Biochemist: Which surface of the target does this minibinder cover? The target is an archaeal bifunctional nuclease family protein, or possibly one domain of it.

Target sequence: MIESGNVRVNVHGVYLVKTPYGQSPVVVLADSRGRLLPVFIGIAEAASIQVALSKVKPERPGTHDLMVTVFSESSVRVEKVVVIDIKDGIYIGRLHIKVNGTEKVIDARPSDCIAIALRVDAPIFVKEEVMSRYSVTEEYFSKFYTNIENLELG

Starting binder, 77 residues: EEEEEDEEEEEEERNARFPQQLATVFKRSALREIKELGPEAKDEAKKKLKEAYENIDDDNFKEFVDEVEESIDKALQ

Predicted structure:
Amino acid sequence: MIESGNVRVNVHGVYLVKTPYGQSPVVVLADSRGRLLPVFIGIAEAASIQVALSKVKPERPGTHDLMVTVFSESSVRVEKVVVIDIKDGIYIGRLHIKVNGTEKVIDARPSDCIAIALRVDAPIFVKEEVMSRYSVTEEYFSKFYTNIENLELG
Amino acid sequence: EEEEEDEEEEEEERNARFPQQLATVFKRSALREIKELGPEAKDEAKKKLKEAYENIDDDNFKEFVDEVEESIDKALQ
């Protein structure tokens, strides 16, 4: 679903890419057209996203669980998250919240945006400009397949 | 067939940009290793880069290899 220059996406999966310098986690976002947007993130953020995807409540709340609790206790509603741009290989995200009817937009890492969105079931979007310029096909992404070690390789 | 041809061309253009993201990951990982082990790790990091370049079957990655190598050379200066 496209909404005013935004493309609705889901989390295709979280993967570990083996590099000569170690493993690098990646979260892959997918739209209804089959376009894949790989977003390299940190290991702690990848673990948080994976926990949210599992829908299993952890014994201790993590940082993103705490943030969601603070939003709930402060009557803050998460409306959506949007991956809006990429600069020097780094994606930029925006967290859209509503506080007492007033919309606020917070710049944040896409990994944090995704982790929060999954926990509160908020929609995740990517700007069409970003998706059209930086997405890859599943066929192309699979060329790196042998270097990927993960539970949900698609 | 015009729409199919245009879509294929767009896919090739998008796919050509993924090597830049991968090179950024290589750069950050190499610099992190050098920061932890010191400047003597630079030669090994460049060797790993060359081996990764030779094993990655993607010609678009070549244009970013020099950028990563330059970043390795300048590390800790």

Structural biologist: It covers strand residues around target Phe40 and Tyr91, a largely helical stretch from Ser132 to Phe144, and a loop carrying Thr19, Pro20 and Tyr21. The binder's first helix spans all three, and its second also meets that loop. Every structure and binding effect we discuss is computed, not measured.

Biochemist: What happens to the binder with glutamine in place of both Asn15 and Ser29, and leucine in place of Ala45?

Structural biologist: Predicted binding is essentially unchanged, so the starting design remains the current lead. Gln29 gains a hydrogen bond to target Thr19, and Leu45 rests against target Tyr21. However, Gln15 loses asparagine's hydrogen bonds to target Thr137 and Tyr140, so gains and losses may cancel.

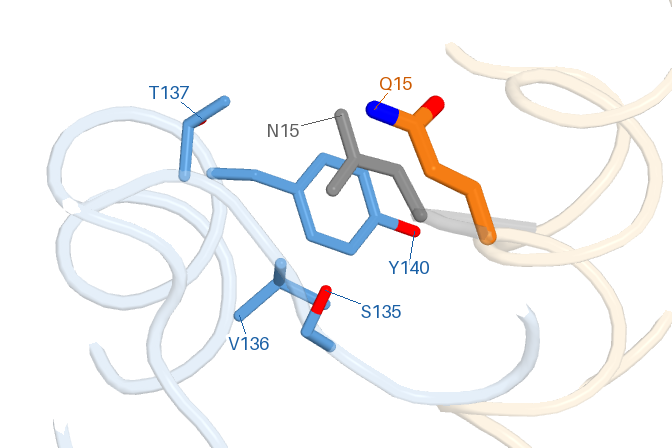
Glutamine (orange) in place of Asn15 (gray), with target Ser135, Val136, Thr137 and Tyr140 in blue. The close-ups each come from a single predicted structure, whose polar contacts are dashed; a bond that most other predictions lack is treated as absent in the text.

Biochemist: And isoleucine in place of Glu7?

Structural biologist: The calculation is indifferent, and the swap is not kept. Neither side chain makes lasting contact with the target from this early part of the first helix.

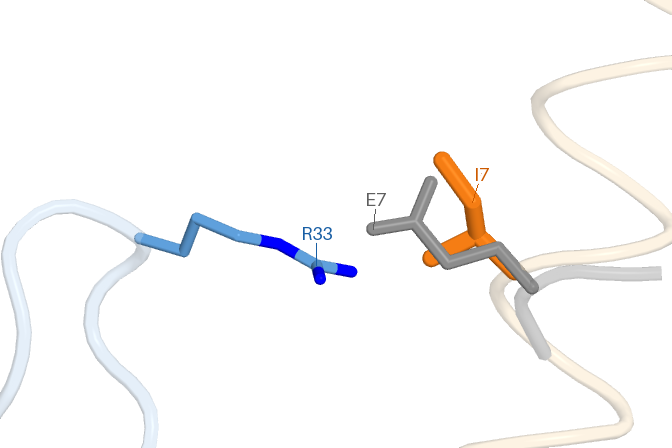
Isoleucine in place of Glu7, with target Arg33.

Biochemist: What about glutamine in place of Asn15, isoleucine in place of Phe26 and leucine in place of Lys48?

Structural biologist: This mutant is predicted to improve binding and becomes the current lead. Ile26 keeps target Thr19 and Tyr21 but leaves Pro20, while Leu48, on the second helix, keeps Pro20 and leaves Tyr21. Gln15 has no stable contact. Aliphatic side chains may suit this loop's exposed rings, but no single swap can take the credit.

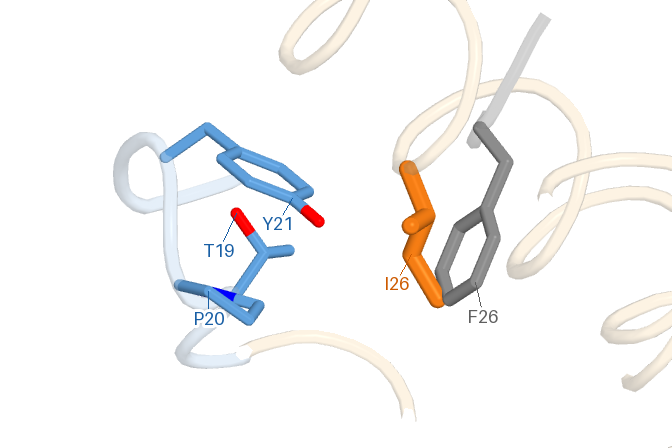
Isoleucine in place of Phe26, with target Thr19, Pro20 and Tyr21.

Biochemist: Suppose we have methionine in place of both Ala30 and Glu33, and alanine in place of Leu49?

Structural biologist: Expected affinity drops sharply, and the current lead stays. There, Ala30 sits against target Tyr21, while Glu33 and Leu49 only graze that loop. The mutant cannot be placed reliably on the target, so crowding by methionine, or poorer helix packing without leucine, is only a guess.

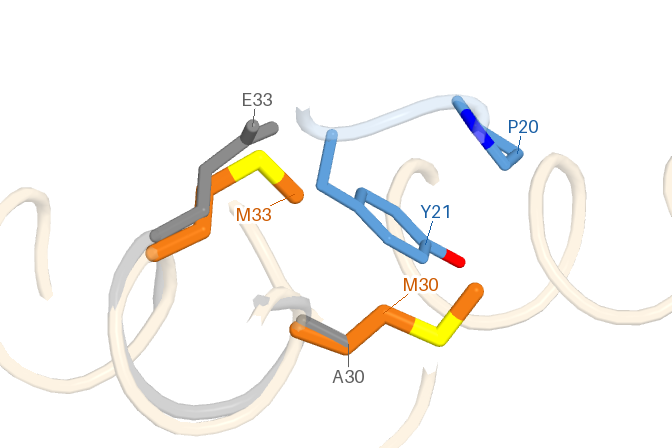
Methionine in place of Ala30 and Glu33, overlaid on the earlier design's pose, with target Pro20 and Tyr21.

Biochemist: How about phenylalanine in place of Arg17, leucine in place of Ala45 and glycine in place of Asp57?

Structural biologist: The calculation strongly disfavors them, so none is kept. In the current lead, Arg17 lies against target Tyr134, Ala45 touches target Tyr21 and hydrogen-bonds to it through the backbone, and loop residue Asp57 brushes target Lys143. No trustworthy complex emerges for the mutant, leaving the cause open.

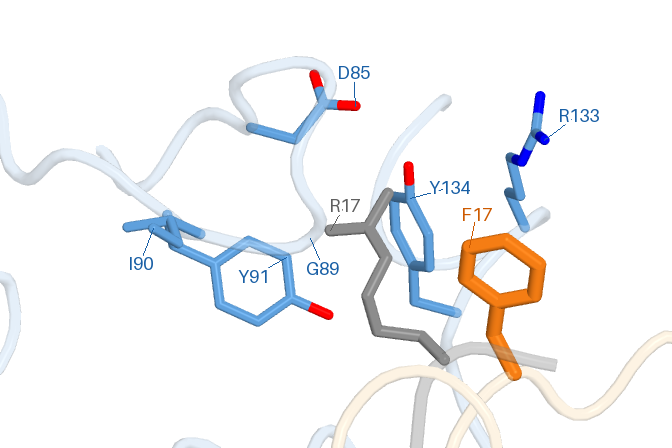
Phenylalanine in place of Arg17, with target residues including Tyr91, Arg133 and Tyr134.

Biochemist: What of tryptophan in place of Phe18, histidine in place of Ala45 and valine in place of Ala52?

Structural biologist: They are predicted to impair binding severely and are dropped. Binder Phe18 nestles among target Pro38, Phe40, Phe141 and Phe144, while the alanines meet target Tyr21 and Pro20. Each swap adds bulk, and tryptophan might overfill that hydrophobic pocket, but the mutant's placement is too uncertain to tell.

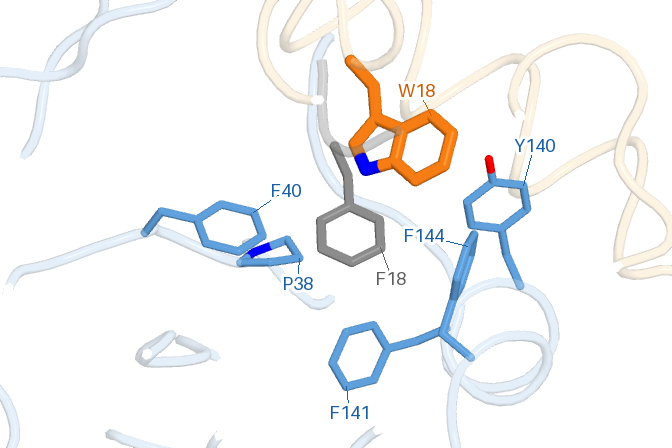
Tryptophan in place of Phe18, overlaid on the earlier design's pose, with target Pro38, Phe40, Tyr140, Phe141 and Phe144.

Biochemist: And tyrosine in place of Ala52?

Structural biologist: That swap is expected to enhance affinity greatly, and it joins the current lead. Alanine reaches only target Pro20 from the second helix. Tyrosine lies along target Lys18, Thr19 and Pro20 and hydrogen-bonds to the Lys18 backbone. A broad ring with a polar tip seems well matched to this loop, even though binder Ala45 loses its hold on target Tyr21.

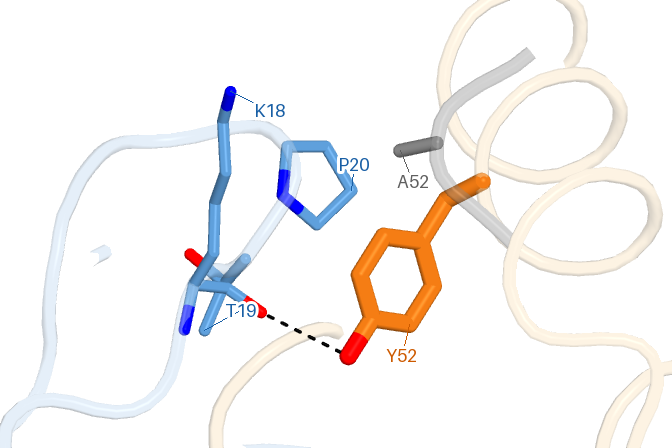
Tyrosine in place of Ala52, with target Lys18, Thr19 and Pro20.

Biochemist: What comes of phenylalanine in place of Arg17, aspartate in place of Thr24 and leucine in place of Ala45?

Structural biologist: This mutant is disfavored by the calculation and set aside. Phe17 keeps target Tyr134 and adds Asp88 and Gly89, Leu45 engages target Tyr21, and binder position 24 stays off the interface. The added contacts don't explain the decline, though trading a positive charge for a nonpolar ring near an aspartate could be costly.

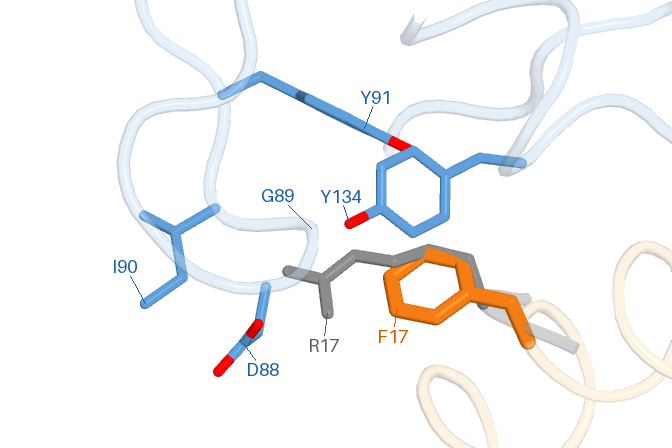
Phenylalanine in place of Arg17, with target residues including Asp88, Gly89 and Tyr134.

Biochemist: How about leucine in place of both Pro19 and Asn60, with glutamine in place of Ser29?

Structural biologist: Binding is predicted to improve, and all three enter the current lead. Where serine touches only target Tyr21, Gln29 also hydrogen-bonds to target Thr19 and the Gln23 backbone. Binder position 19 shifts from target Tyr140 to Phe144, and losing proline may steady the first helix. Leu60 gives up a hydrogen bond to target Tyr140. Gln29 also appears in an earlier neutral mutant, so it may not suffice alone.

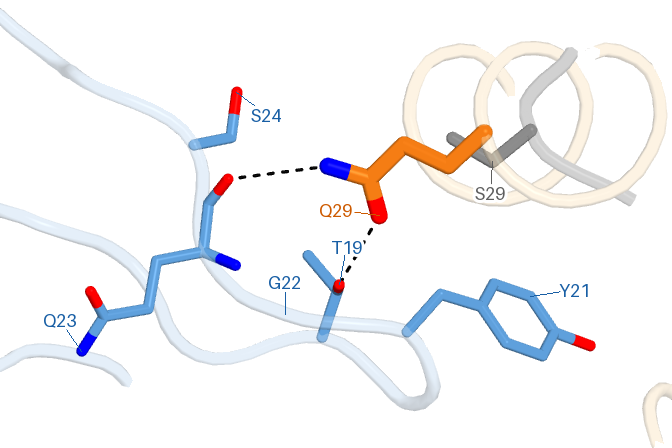
Glutamine in place of Ser29, with target residues including Thr19, Tyr21 and Gln23.

Biochemist: What does aspartate in place of Thr24 do by itself?

Structural biologist: Expected affinity holds level, so threonine stays. Neither residue engages the target, which suggests that the earlier loss involving Asp24 comes from Phe17, Leu45 or both.

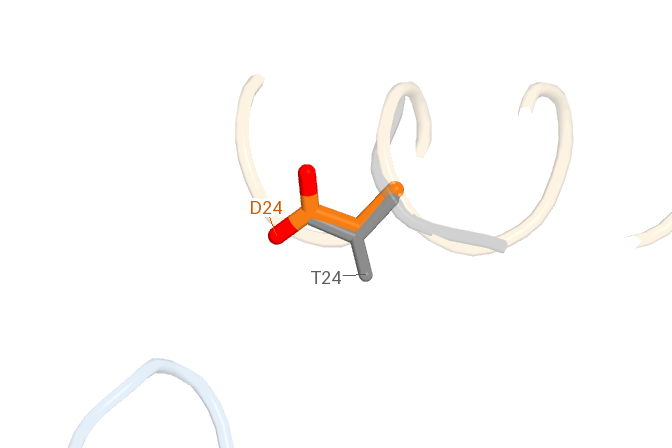
Aspartate in place of Thr24, with no target residue near enough to draw.

Biochemist: And lysine in place of Arg14, tyrosine in place of Leu22 and leucine in place of Val25?

Structural biologist: Together they are expected to reduce affinity, and the current lead stands. Lys14 loses target Arg133 and hydrogen-bonds to the backbone of Ser132 instead of Ser135. Tyr22 leaves target Phe40 for Val17 and the Lys18 backbone, while Leu25 keeps Phe40 and adds target Ser24. Larger residues may fit less snugly over Phe40, though lysine could equally be responsible.

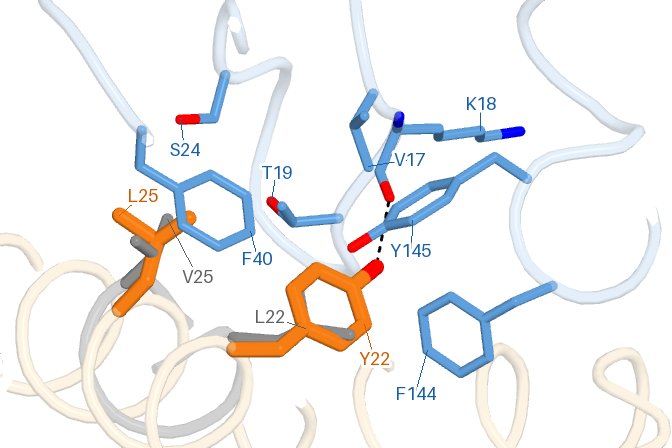
Tyrosine in place of Leu22 and leucine in place of Val25, with target residues including Val17, Lys18, Phe40 and Phe144.

Biochemist: What about methionine in place of Arg14, tryptophan in place of Gln29 and valine in place of Ile72?

Structural biologist: These are predicted to impair binding greatly, and none is retained. Met14 still touches target Arg133 and Ser135 but loses the hydrogen bond to the latter's backbone. Trp29 covers target Tyr21, Gly22 and Gln23 without glutamine's hydrogen bonds. Val72, on the third helix, loses only a glancing contact. The missing polar bonds are a plausible cause.

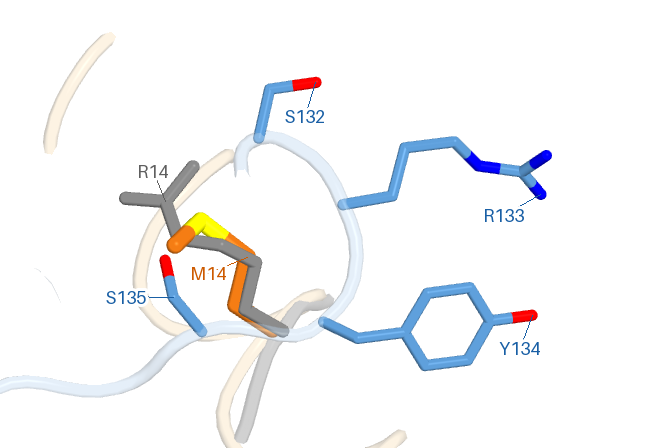
Methionine in place of Arg14, with target Ser132 through Ser135.

Biochemist: Suppose we have alanine in place of Pro39, glutamine in place of Tyr52 and glycine in place of Asp57?

Structural biologist: That mutant is heavily disfavored by the calculation and discarded. Gln52 preserves the hydrogen bond to target Lys18 but loses the ring's packing, suggesting that the bond alone is insufficient. Target Lys143 also loses its hydrogen bond with binder residue 57 and its salt bridge with binder Asp58, so the blame may be shared. Binder position 39 stays clear of the target.

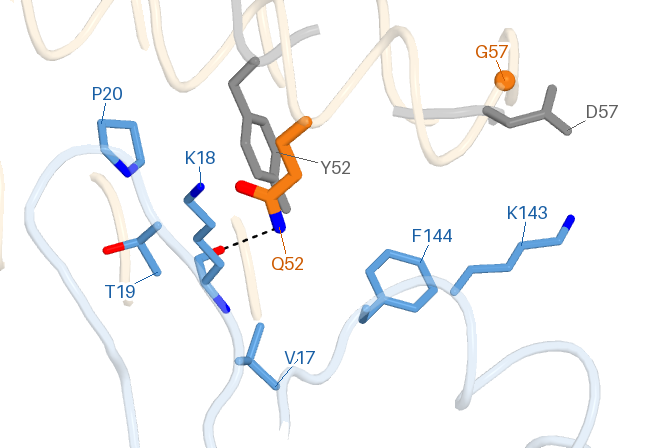
Glutamine in place of Tyr52 and glycine in place of Asp57, with target residues including Lys18, Pro20 and Lys143.

Biochemist: And glutamate in place of Asp58?

Structural biologist: Predicted binding hardly moves, so aspartate remains in this binder loop. Glutamate keeps the hydrogen bond and packing with target Tyr140 but loses the salt bridge to Lys143, which therefore looks dispensable.

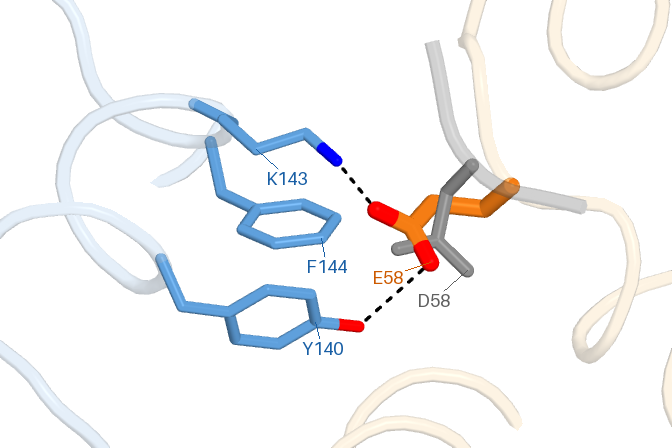
Glutamate in place of Asp58, with target Tyr140, Lys143 and Phe144.

Biochemist: What of glycine in place of Glu9, and proline in place of both Asp43 and Glu63?

Structural biologist: The calculation favors this mutant, making it the current lead. None of these positions, one in each helix, holds a target contact before or after, so the contacts don't explain the gain.

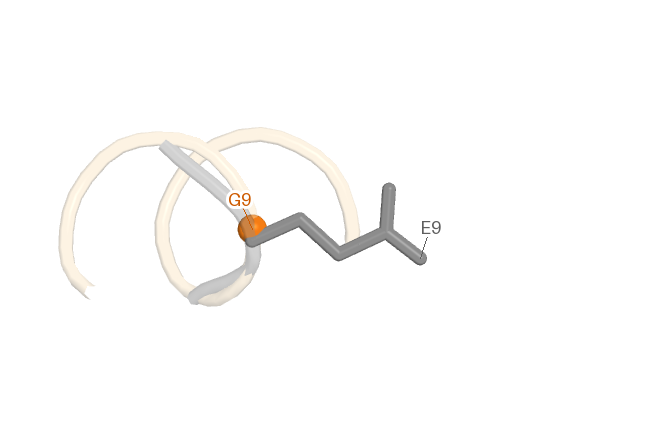
Glycine in place of Glu9, with no target residue close enough to show.

Biochemist: How about proline in place of Gln21?

Structural biologist: It is expected to reduce affinity, so glutamine stays. Both touch target Phe40, but proline loses the packing and hydrogen bond with target Tyr91. Lacking a backbone amide hydrogen, it may also distort the first helix.

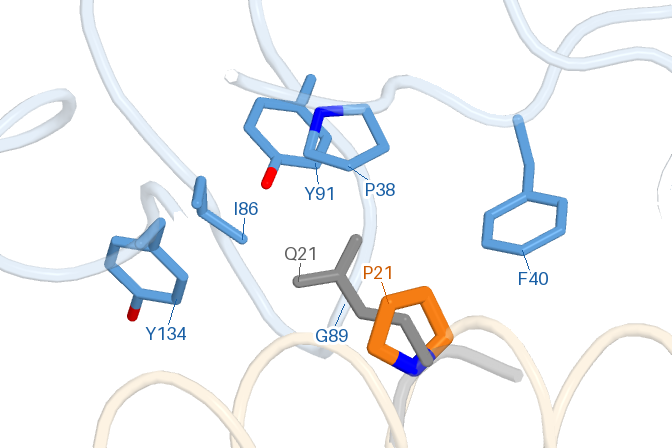
Proline in place of Gln21, with target residues including Phe40 and Tyr91.

Biochemist: And asparagine in place of Gln15?

Structural biologist: Restoring the original residue makes no clear difference to predicted binding, and Gln15 is retained. Either amide leans on target Tyr140, and asparagine does not recover its starting hydrogen bonds.

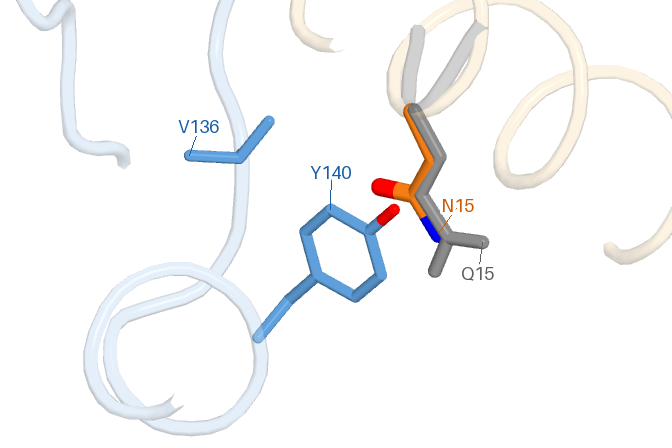
Asparagine in place of Gln15, with target Val136 and Tyr140.

Biochemist: Which design comes out best overall?

Structural biologist: The current lead, which is predicted to bind far better than the start. It carries Gly9, Gln15, Leu19, Ile26, Gln29, Pro43, Leu48, Tyr52, Leu60 and Pro63.

Its sequence: EEEEEDEEGEEEERQARFLQQLATVIKRQALREIKELGPEAKPEAKKLLKEYYENIDDDLFKPFVDEVEESIDKALQ

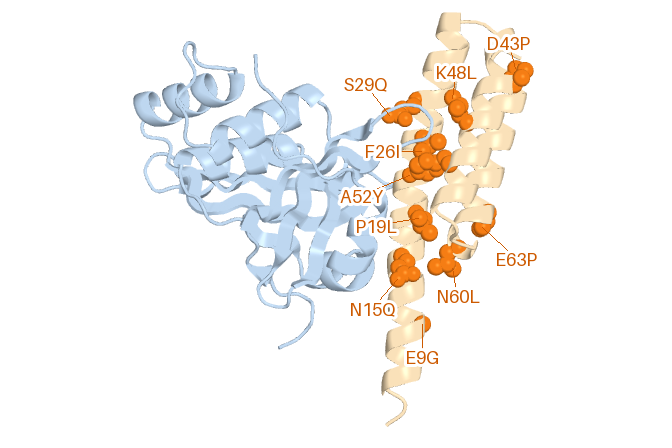
The whole final complex, with the target pale blue, the binder pale orange and side chains that differ from the start as orange spheres.

Biochemist: So what does this target want from a binder?

Structural biologist: The predictions favor a hydrophobic helix face, with binder Phe18, Leu19, Leu22 and Val25 covering the patch around target Phe40 and Phe144. At the target's Thr19 to Tyr21 loop, they favor tyrosine at binder position 52, the only gain traced to a single swap, accompanied by aliphatic Ile26 and Leu48. Around these sit hydrogen-bonding side chains: binder Arg14 to the target's Ser135 backbone, Gln21 to target Tyr91, Gln29 to target Thr19 and Gln23, and either acidic residue at position 58 to target Tyr140.

They disfavor proline at binder position 21. Less certainly, because the swaps come in groups, they argue against losing the Tyr52 ring, replacing Arg14 or Arg17, enlarging residues 18, 22, 25, 29 or 30, and putting glycine at 57. Extra contacts alone do not reliably improve predicted binding, and the favored design pairs nonpolar packing with hydrogen bonds around its edge.